Designing a nanobody against a Bacteroidota N-acetyltransferase domain-containing protein

The target, an N-acetyltransferase domain-containing protein from Bacteroidota: MITTASLVLRRLDLGDAPFIFQLLNTPSWKQYIGERNIKTLADAEGYIEKTIASFNELGFGPWCITLKANGQPIGICGLYQRSYLDAPDLGFAILPDYEGKGLAYESCLAVLDNVKTNHTFSGLYATTSADNTRSQNLLNRCGFNFLREITTPTGEQLNLYYLSLS

The starting nanobody, numbered sequentially along its chain: QVQLVESGGGLVQAGGSLRLSCAASGFFFSISGLYWYRQAPGKEREWVAAIDPGTGDTEYADSVKGRFTISRDNAKNTVYLQMNSLKPEDTAVYYCYVYFRGQYWGQGTQVTVSA

Backbone model:
Amino acid sequence: MITTASLVLRRLDLGDAPFIFQLLNTPSWKQYIGERNIKTLADAEGYIEKTIASFNELGFGPWCITLKANGQPIGICGLYQRSYLDAPDLGFAILPDYEGKGLAYESCLAVLDNVKTNHTFSGLYATTSADNTRSQNLLNRCGFNFLREITTPTGEQLNLYYLSLS
Amino acid sequence: QVQLVESGGGLVQAGGSLRLSCAASGFFFSISGLYWYRQAPGKEREWVAAIDPGTGDTEYADSVKGRFTISRDNAKNTVYLQMNSLKPEDTAVYYCYVYFRGQYWGQGTQVTVSA
């Protein structure tokens, strides 16, 4: 569990399934998370079970972003292991009503601080579409630098960013 | 249906202790995140403590860290807040909270700490 000035970042649980289902249609979800098989509430539960397994098996995964003031879930932020990357990648998604308030940035910094304290990674990746300047600006503010363009195994074109933690 | 019922509040002198309880039902208690909030007169509700749903790790607001302890008993579906070294500024209505397919709050229990 990670706390900030405005937020509590906690593990997901099955009670979050309606929230995850709502979140799946956001630009942030498509940009950072990439999961496209969430068509039903049961699919959202399956996603949550994968995040629990990630923490148990890899020692990292996505956190649920909640408002400290009232406990409302508003997004996710954390680390993913992609098959085509040799280090974890930072991803986040925020519900539209909570965008533009600095909350994604606050979450990303908190996750990065947690990584520096609890892991020995040399660095982290992040990916974004080339036309998503808001996400690119957020990554730059968090200290990520553009590295190169990549094509994923499914043919998706992304900008790859890197943050050195050494 | 999610229900949360707090108890154990009361009047106590500064430096004293109280243990709050929250009896819970209607959700997967053992795997849910559990929270205590409080609201002092004329102030907004504030977060006090939480238990992480995945790990059972606990976190506390800076104002209560080292004095309060959140815990749970899965057999009784009950979450506790042990409050030690109480101060007058701890005077508030204390609420149990869970997110389970929506936000749910208990009715609250009053804690009054006299100087």

All structures and effects described here come from computational prediction, not from binding experiments.

What does Y35E/P53R/F100S do to the starting nanobody? It is predicted to weaken binding greatly. Originally, Y35 in CDR1 hydrogen-bonds to target R10, P53 in CDR2 rests against target R10, R11 and D13, and F100 in CDR3 lies on target G15. The variant cannot be placed reliably. Losing aromatic surface and bringing an arginine near the target's arginines could both contribute.

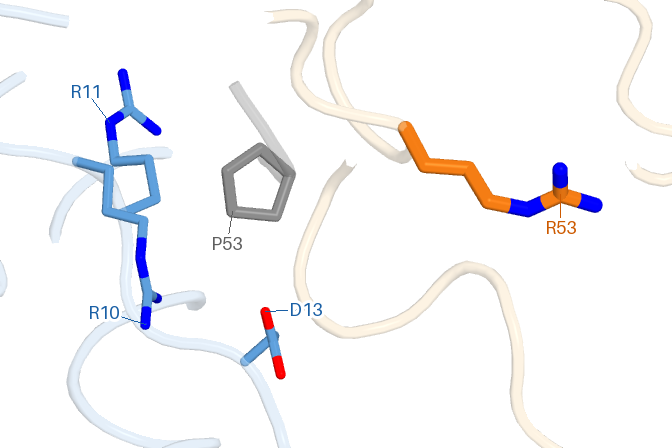
P53R overlaid on the earlier pose near target R10, R11 and D13, with the old side chain gray, the new one orange and target residues blue. These views use one predicted model apiece and draw its polar contacts as dashes; the text counts only contacts that most of the models share.

How does the starting nanobody respond to P53Y/G54D/Y97L? Predicted affinity falls sharply, and the binding position becomes uncertain. G54 in CDR2 only grazed target R11, but Y97 in CDR3 covered target G71 and hydrogen-bonded to its backbone. Leucine offers neither a flat ring nor a hydroxyl, though the bulkier CDR2 may also be responsible.

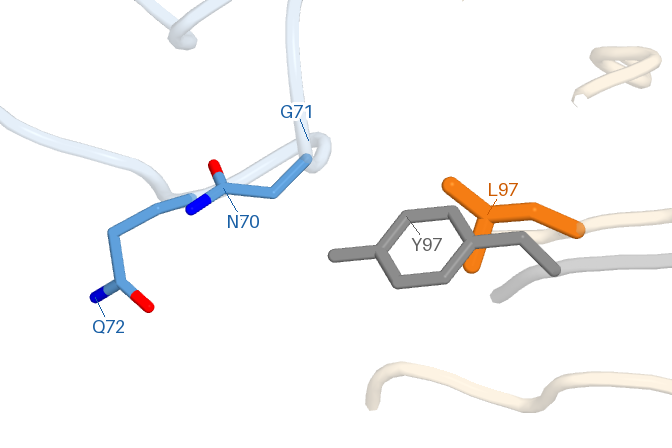
Y97L beside target N70, G71 and Q72.

What follows from I31V/G33A in CDR1? Predicted binding is improved, and this becomes the best design so far. Both positions skim target D13 before and after, A33 also brushes target R10, and the binder's P53 loses its packing with D13. These faint contacts do not explain the gain.

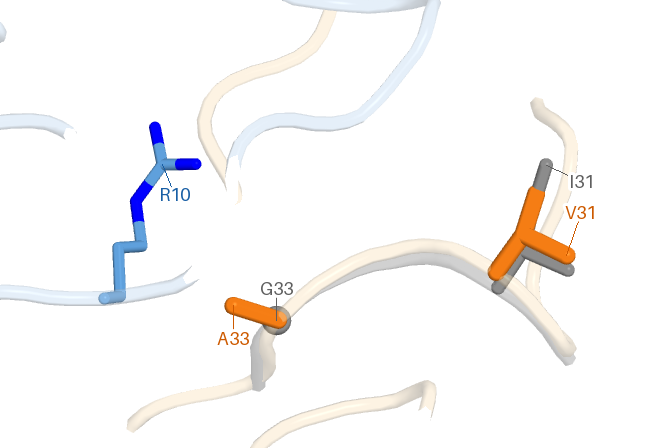
G33A and I31V near target R10.

With that pair carried forward, what is the effect of D52Y/T55S in CDR2? Predicted binding is greatly reduced, with no dependable placement. D52 sat against target M1 and R11 and hydrogen-bonded to the R11 backbone, while T55 hardly reached R11. A large ring may fit poorly where a small acid sat beside an arginine, but the mutations are not tested separately.

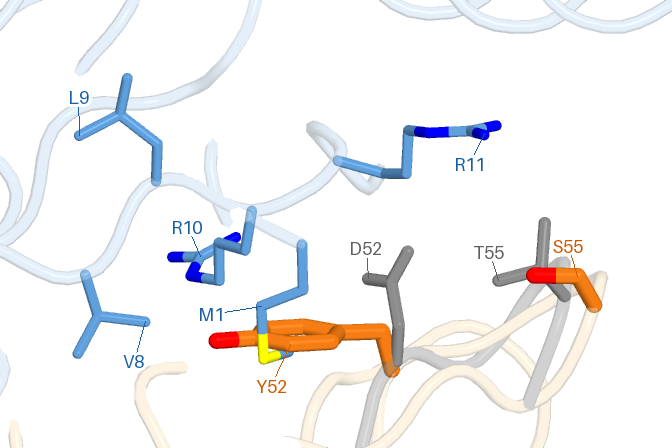
D52Y and T55S overlaid on the earlier pose near target M1, R10 and R11.

How does V31S/Y97G compare with the best design so far? Predicted affinity drops steeply. S31 skims target D13 as valine did. Y97 covered target G71 and hydrogen-bonded to the backbones of target N70 and G71, whereas glycine makes no lasting contact. The binder's Q103 also loses its bond to N70, although its Y37 gains contact with target A69. Removing the ring from this target loop is the likelier cause.

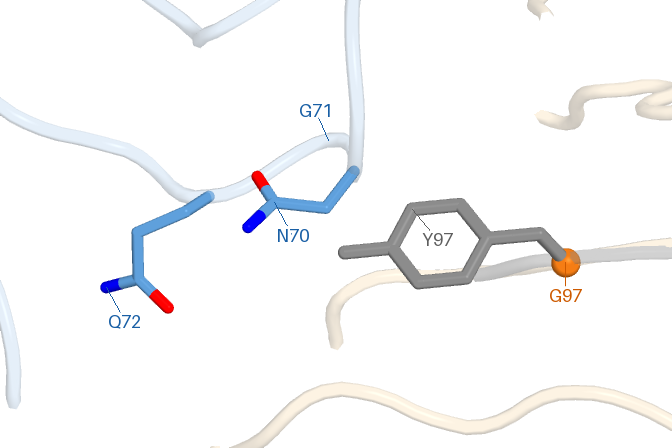
Y97G beside target N70, G71 and Q72.

What happens with P53L/D57E/R101Y? The combination is predicted to strengthen binding and becomes the best design so far. In CDR3, R101 formed a salt bridge with target E45. Y101 gives that up, keeps the packing with target G15 and P18 and the backbone bond to G15, and adds packing and a hydrogen bond with target L14. In CDR2, the longer E57 reaches the backbone of target M1 with a hydrogen bond, while residue 53 has no lasting contact before or after.

Elsewhere, the binder's S32 gains hydrogen bonds to target R10 and the R11 backbone. The binder's Y35 loses its bond to R10, and its Y37 and D52 lose packing with target N70 and R11, respectively. No single mutation can take the credit.

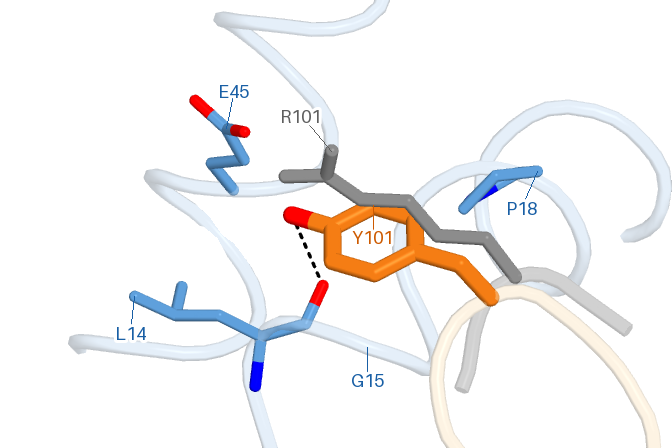
R101Y among target L14, G15, P18 and E45.

Building on that design, what does F28L/S30R/E57D do? Predicted binding is essentially unchanged, so the mutations are not kept. In CDR1, residue 28 stays clear of the target and residue 30 still only grazes target D13. The shorter D57 loses the hydrogen bond to target M1, which suggests that this bond is dispensable.

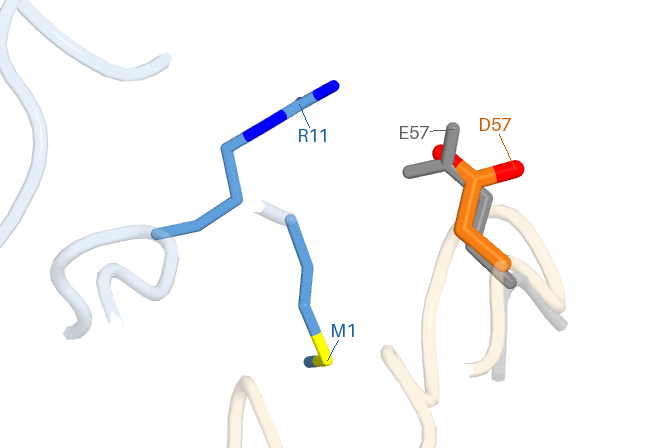
E57D near target M1 and R11.

What about S30Q/Y35E/Y99V? Predicted affinity falls a long way, and no reliable complex emerges. S30 was peripheral, but Y35 lay against target V8, R10 and G71 and hydrogen-bonded to target T66, while Y99 in CDR3 rested on target P73. Glutamate and valine probably cannot cover these surfaces as the rings did.

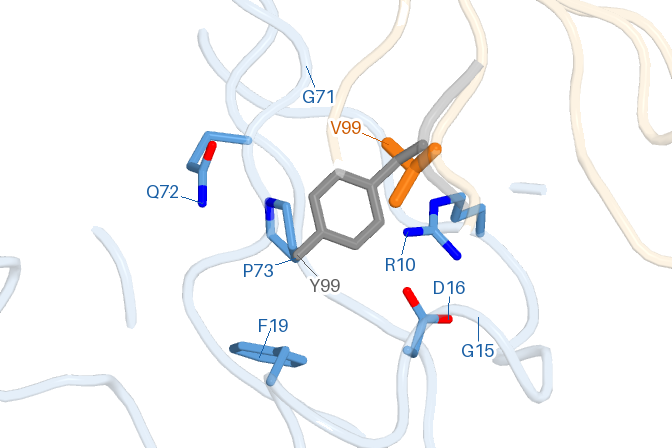
Y99V overlaid on the earlier pose near target D16, F19 and P73.

How does S30L/V31I/Y101R fare? Predicted affinity holds about level, and the best design so far stands. Residues 30 and 31 still skim target D13. R101 trades the contacts with target L14 for the salt bridge to target E45, retaining target G15 and P18. The two arrangements appear roughly equivalent.

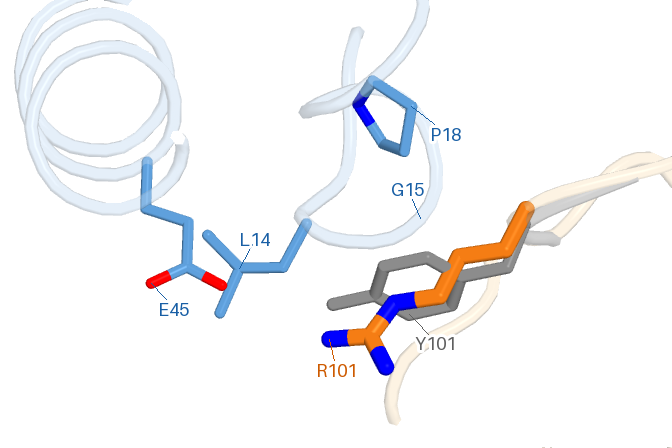
Y101R among target L14, G15, P18 and E45.

What results from Y35E/E59D/F100Y? The set is predicted to weaken binding severely, leaving the pose unresolved. Besides the Y35 contacts, it disturbs E59 in CDR2, which lay against target M1 and T3 and hydrogen-bonded to T3, and F100, which covered target D13 and G15. Every design with Y35E has fared badly, though never with that mutation alone. A charge may be unwelcome beside the nonpolar target V8, even with target R10 nearby.

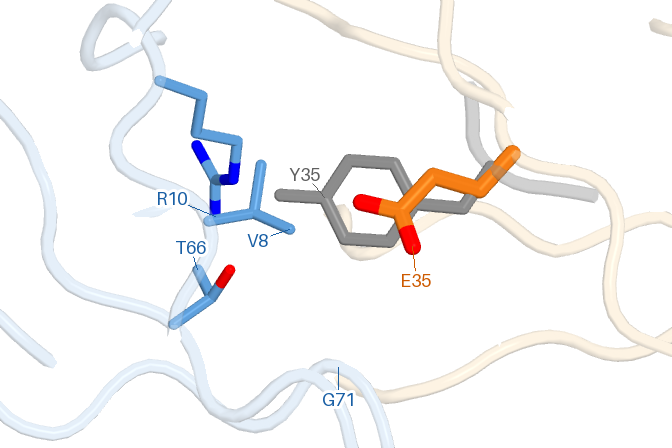
Y35E overlaid on the earlier pose near target V8, R10, T66 and G71.

What does S30R/I51P change? Predicted binding is much reduced. R30 drifts away from target D13, and residue 51 in CDR2 only brushes target M1 either way. The binder's S32 loses its hold on target R10 and R11, despite gains by its Y35, Y37 and Y99 at target R10, N70 and G15, respectively. Since S30R was tolerated earlier, the proline, which restricts the backbone and lacks an amide hydrogen, is the more likely cause.

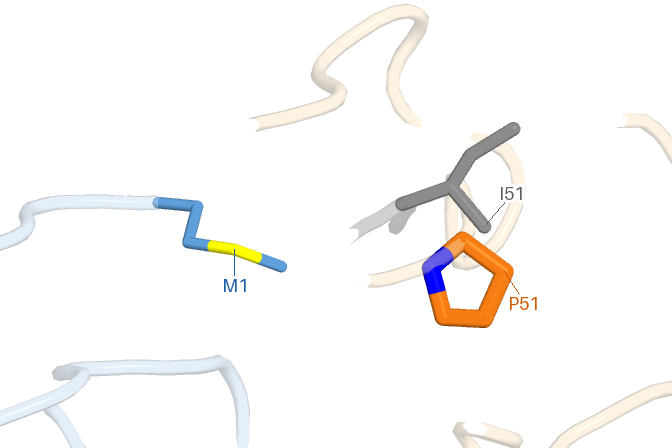
I51P near target M1.

How does F29S/A33I/E57D perform? Predicted affinity falls. Residue 29 in CDR1 has no lasting target contact in either form, and D57 again loses the bond to target M1. A33 touched target R10, and the larger I33 also reaches M1. The binder's S32 loses its bond to R10 and its packing with target R11, and Y35 leaves target G71, although Y35 and Y101 gain hydrogen bonds to target R10 and E45, respectively. Isoleucine may crowd this spot, or F29 may have supported the loop.

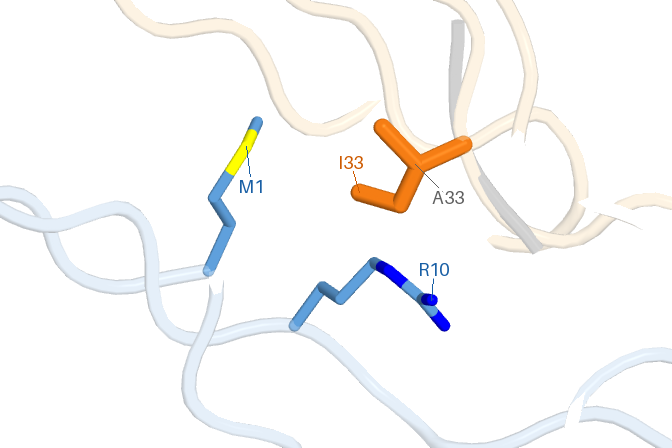
A33I beside target M1 and R10.

What is the effect of D52K/Y99G? Predicted binding is greatly reduced, and the nanobody has no trustworthy position. D52 only lightly touched target M1 and R11, but lysine would bring a positive charge near that arginine. Glycine removes the ring that rested on target P73. Either change could account for the loss.

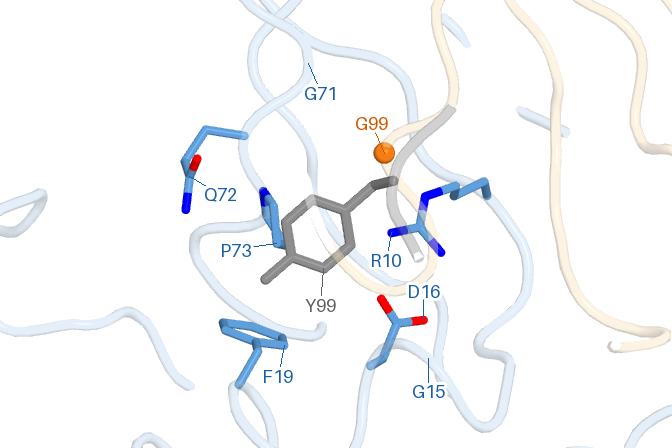
Y99G overlaid on the earlier pose near target D16, F19 and P73.

Where does V31I/E57D/Y101R leave things? Predicted binding is about the same, and nothing is carried forward. I31 skims target D13, D57 this time keeps the bond to target M1, and R101 again swaps target L14 for E45. Undoing these earlier mutations costs little, which hints that the retained G33A and P53L matter more, perhaps through loop shape.

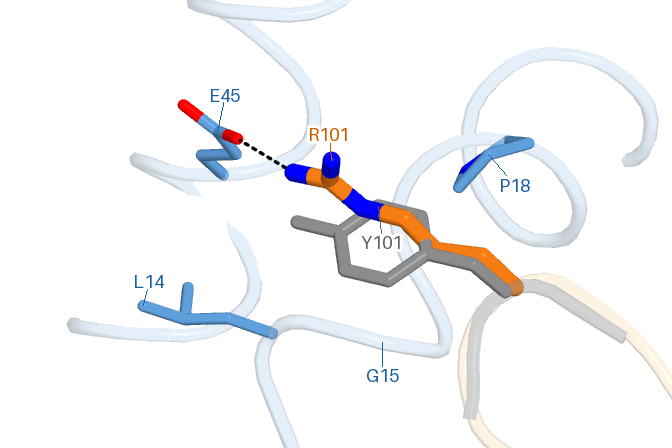
Y101R beside target L14, G15, P18 and E45.

What does Y97F/F100H do in CDR3? Predicted affinity is effectively unchanged, so the best design so far remains. F97 still covers target G71 but cannot hydrogen-bond to it. H100 stays on target G15 and replaces packing against target D13 with a hydrogen bond, while the binder's Y101 loses its packing with target L14. Set against the leucine and glycine variants, this suggests that position 97 needs its ring more than its hydroxyl.

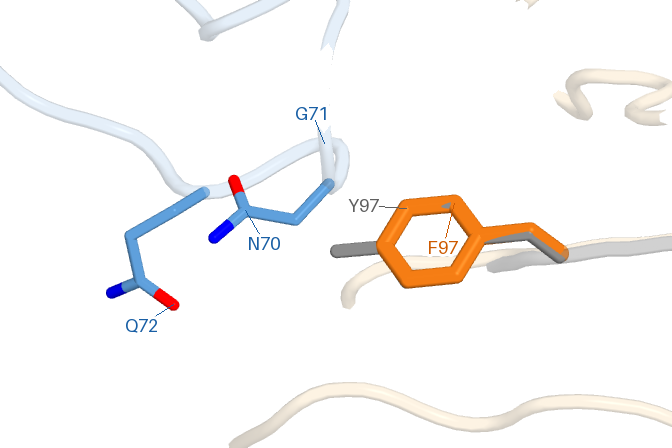
Y97F beside target N70, G71 and Q72.

The best design overall carries I31V/G33A/P53L/D57E/R101Y and is predicted to bind far more strongly than the starting nanobody: QVQLVESGGGLVQAGGSLRLSCAASGFFFSVSALYWYRQAPGKEREWVAAIDLGTGETEYADSVKGRFTISRDNAKNTVYLQMNSLKPEDTAVYYCYVYFYGQYWGQGTQVTVSA

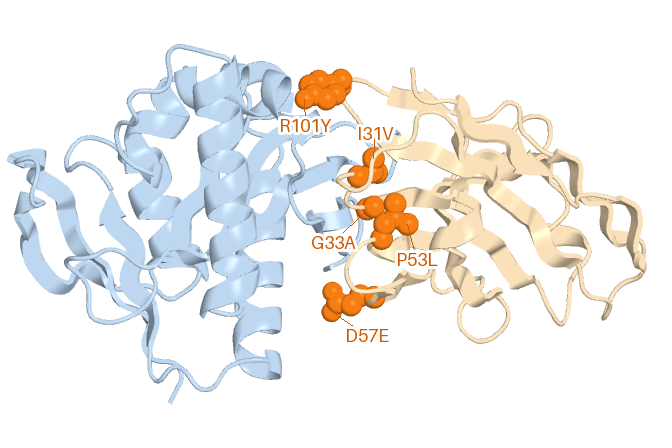
The final complex, with the target pale blue, the binder pale orange and side chains that differ from the start as orange spheres.

For this target, the predictions favor aromatic side chains across the strand residues V8, R10 and T66 and the loop from K68 to P73. The binder supplies tyrosines at 35 and 99, tyrosine or phenylalanine at 97, and the framework residues Y37, W47 and W105, which were never varied. Near target R10, R11 and D13, the favored design has small side chains, with S32 making hydrogen bonds and A33 fitting alongside. At the target helix beginning at L14, binder position 100 accepts phenylalanine or histidine, and position 101 tyrosine or arginine. The acidic binder residues 57 and 59 meet target M1 and T3, with either acid tolerated at 57, while binder position 30 accepts varied side chains.

The predictions disfavor removing the rings at binder positions 35, 97 and 99, placing a bulky or positive side chain at 52, or putting proline at 51, and they call for caution with a large residue at 33. Each of these lessons is inferred from mutations made in combination.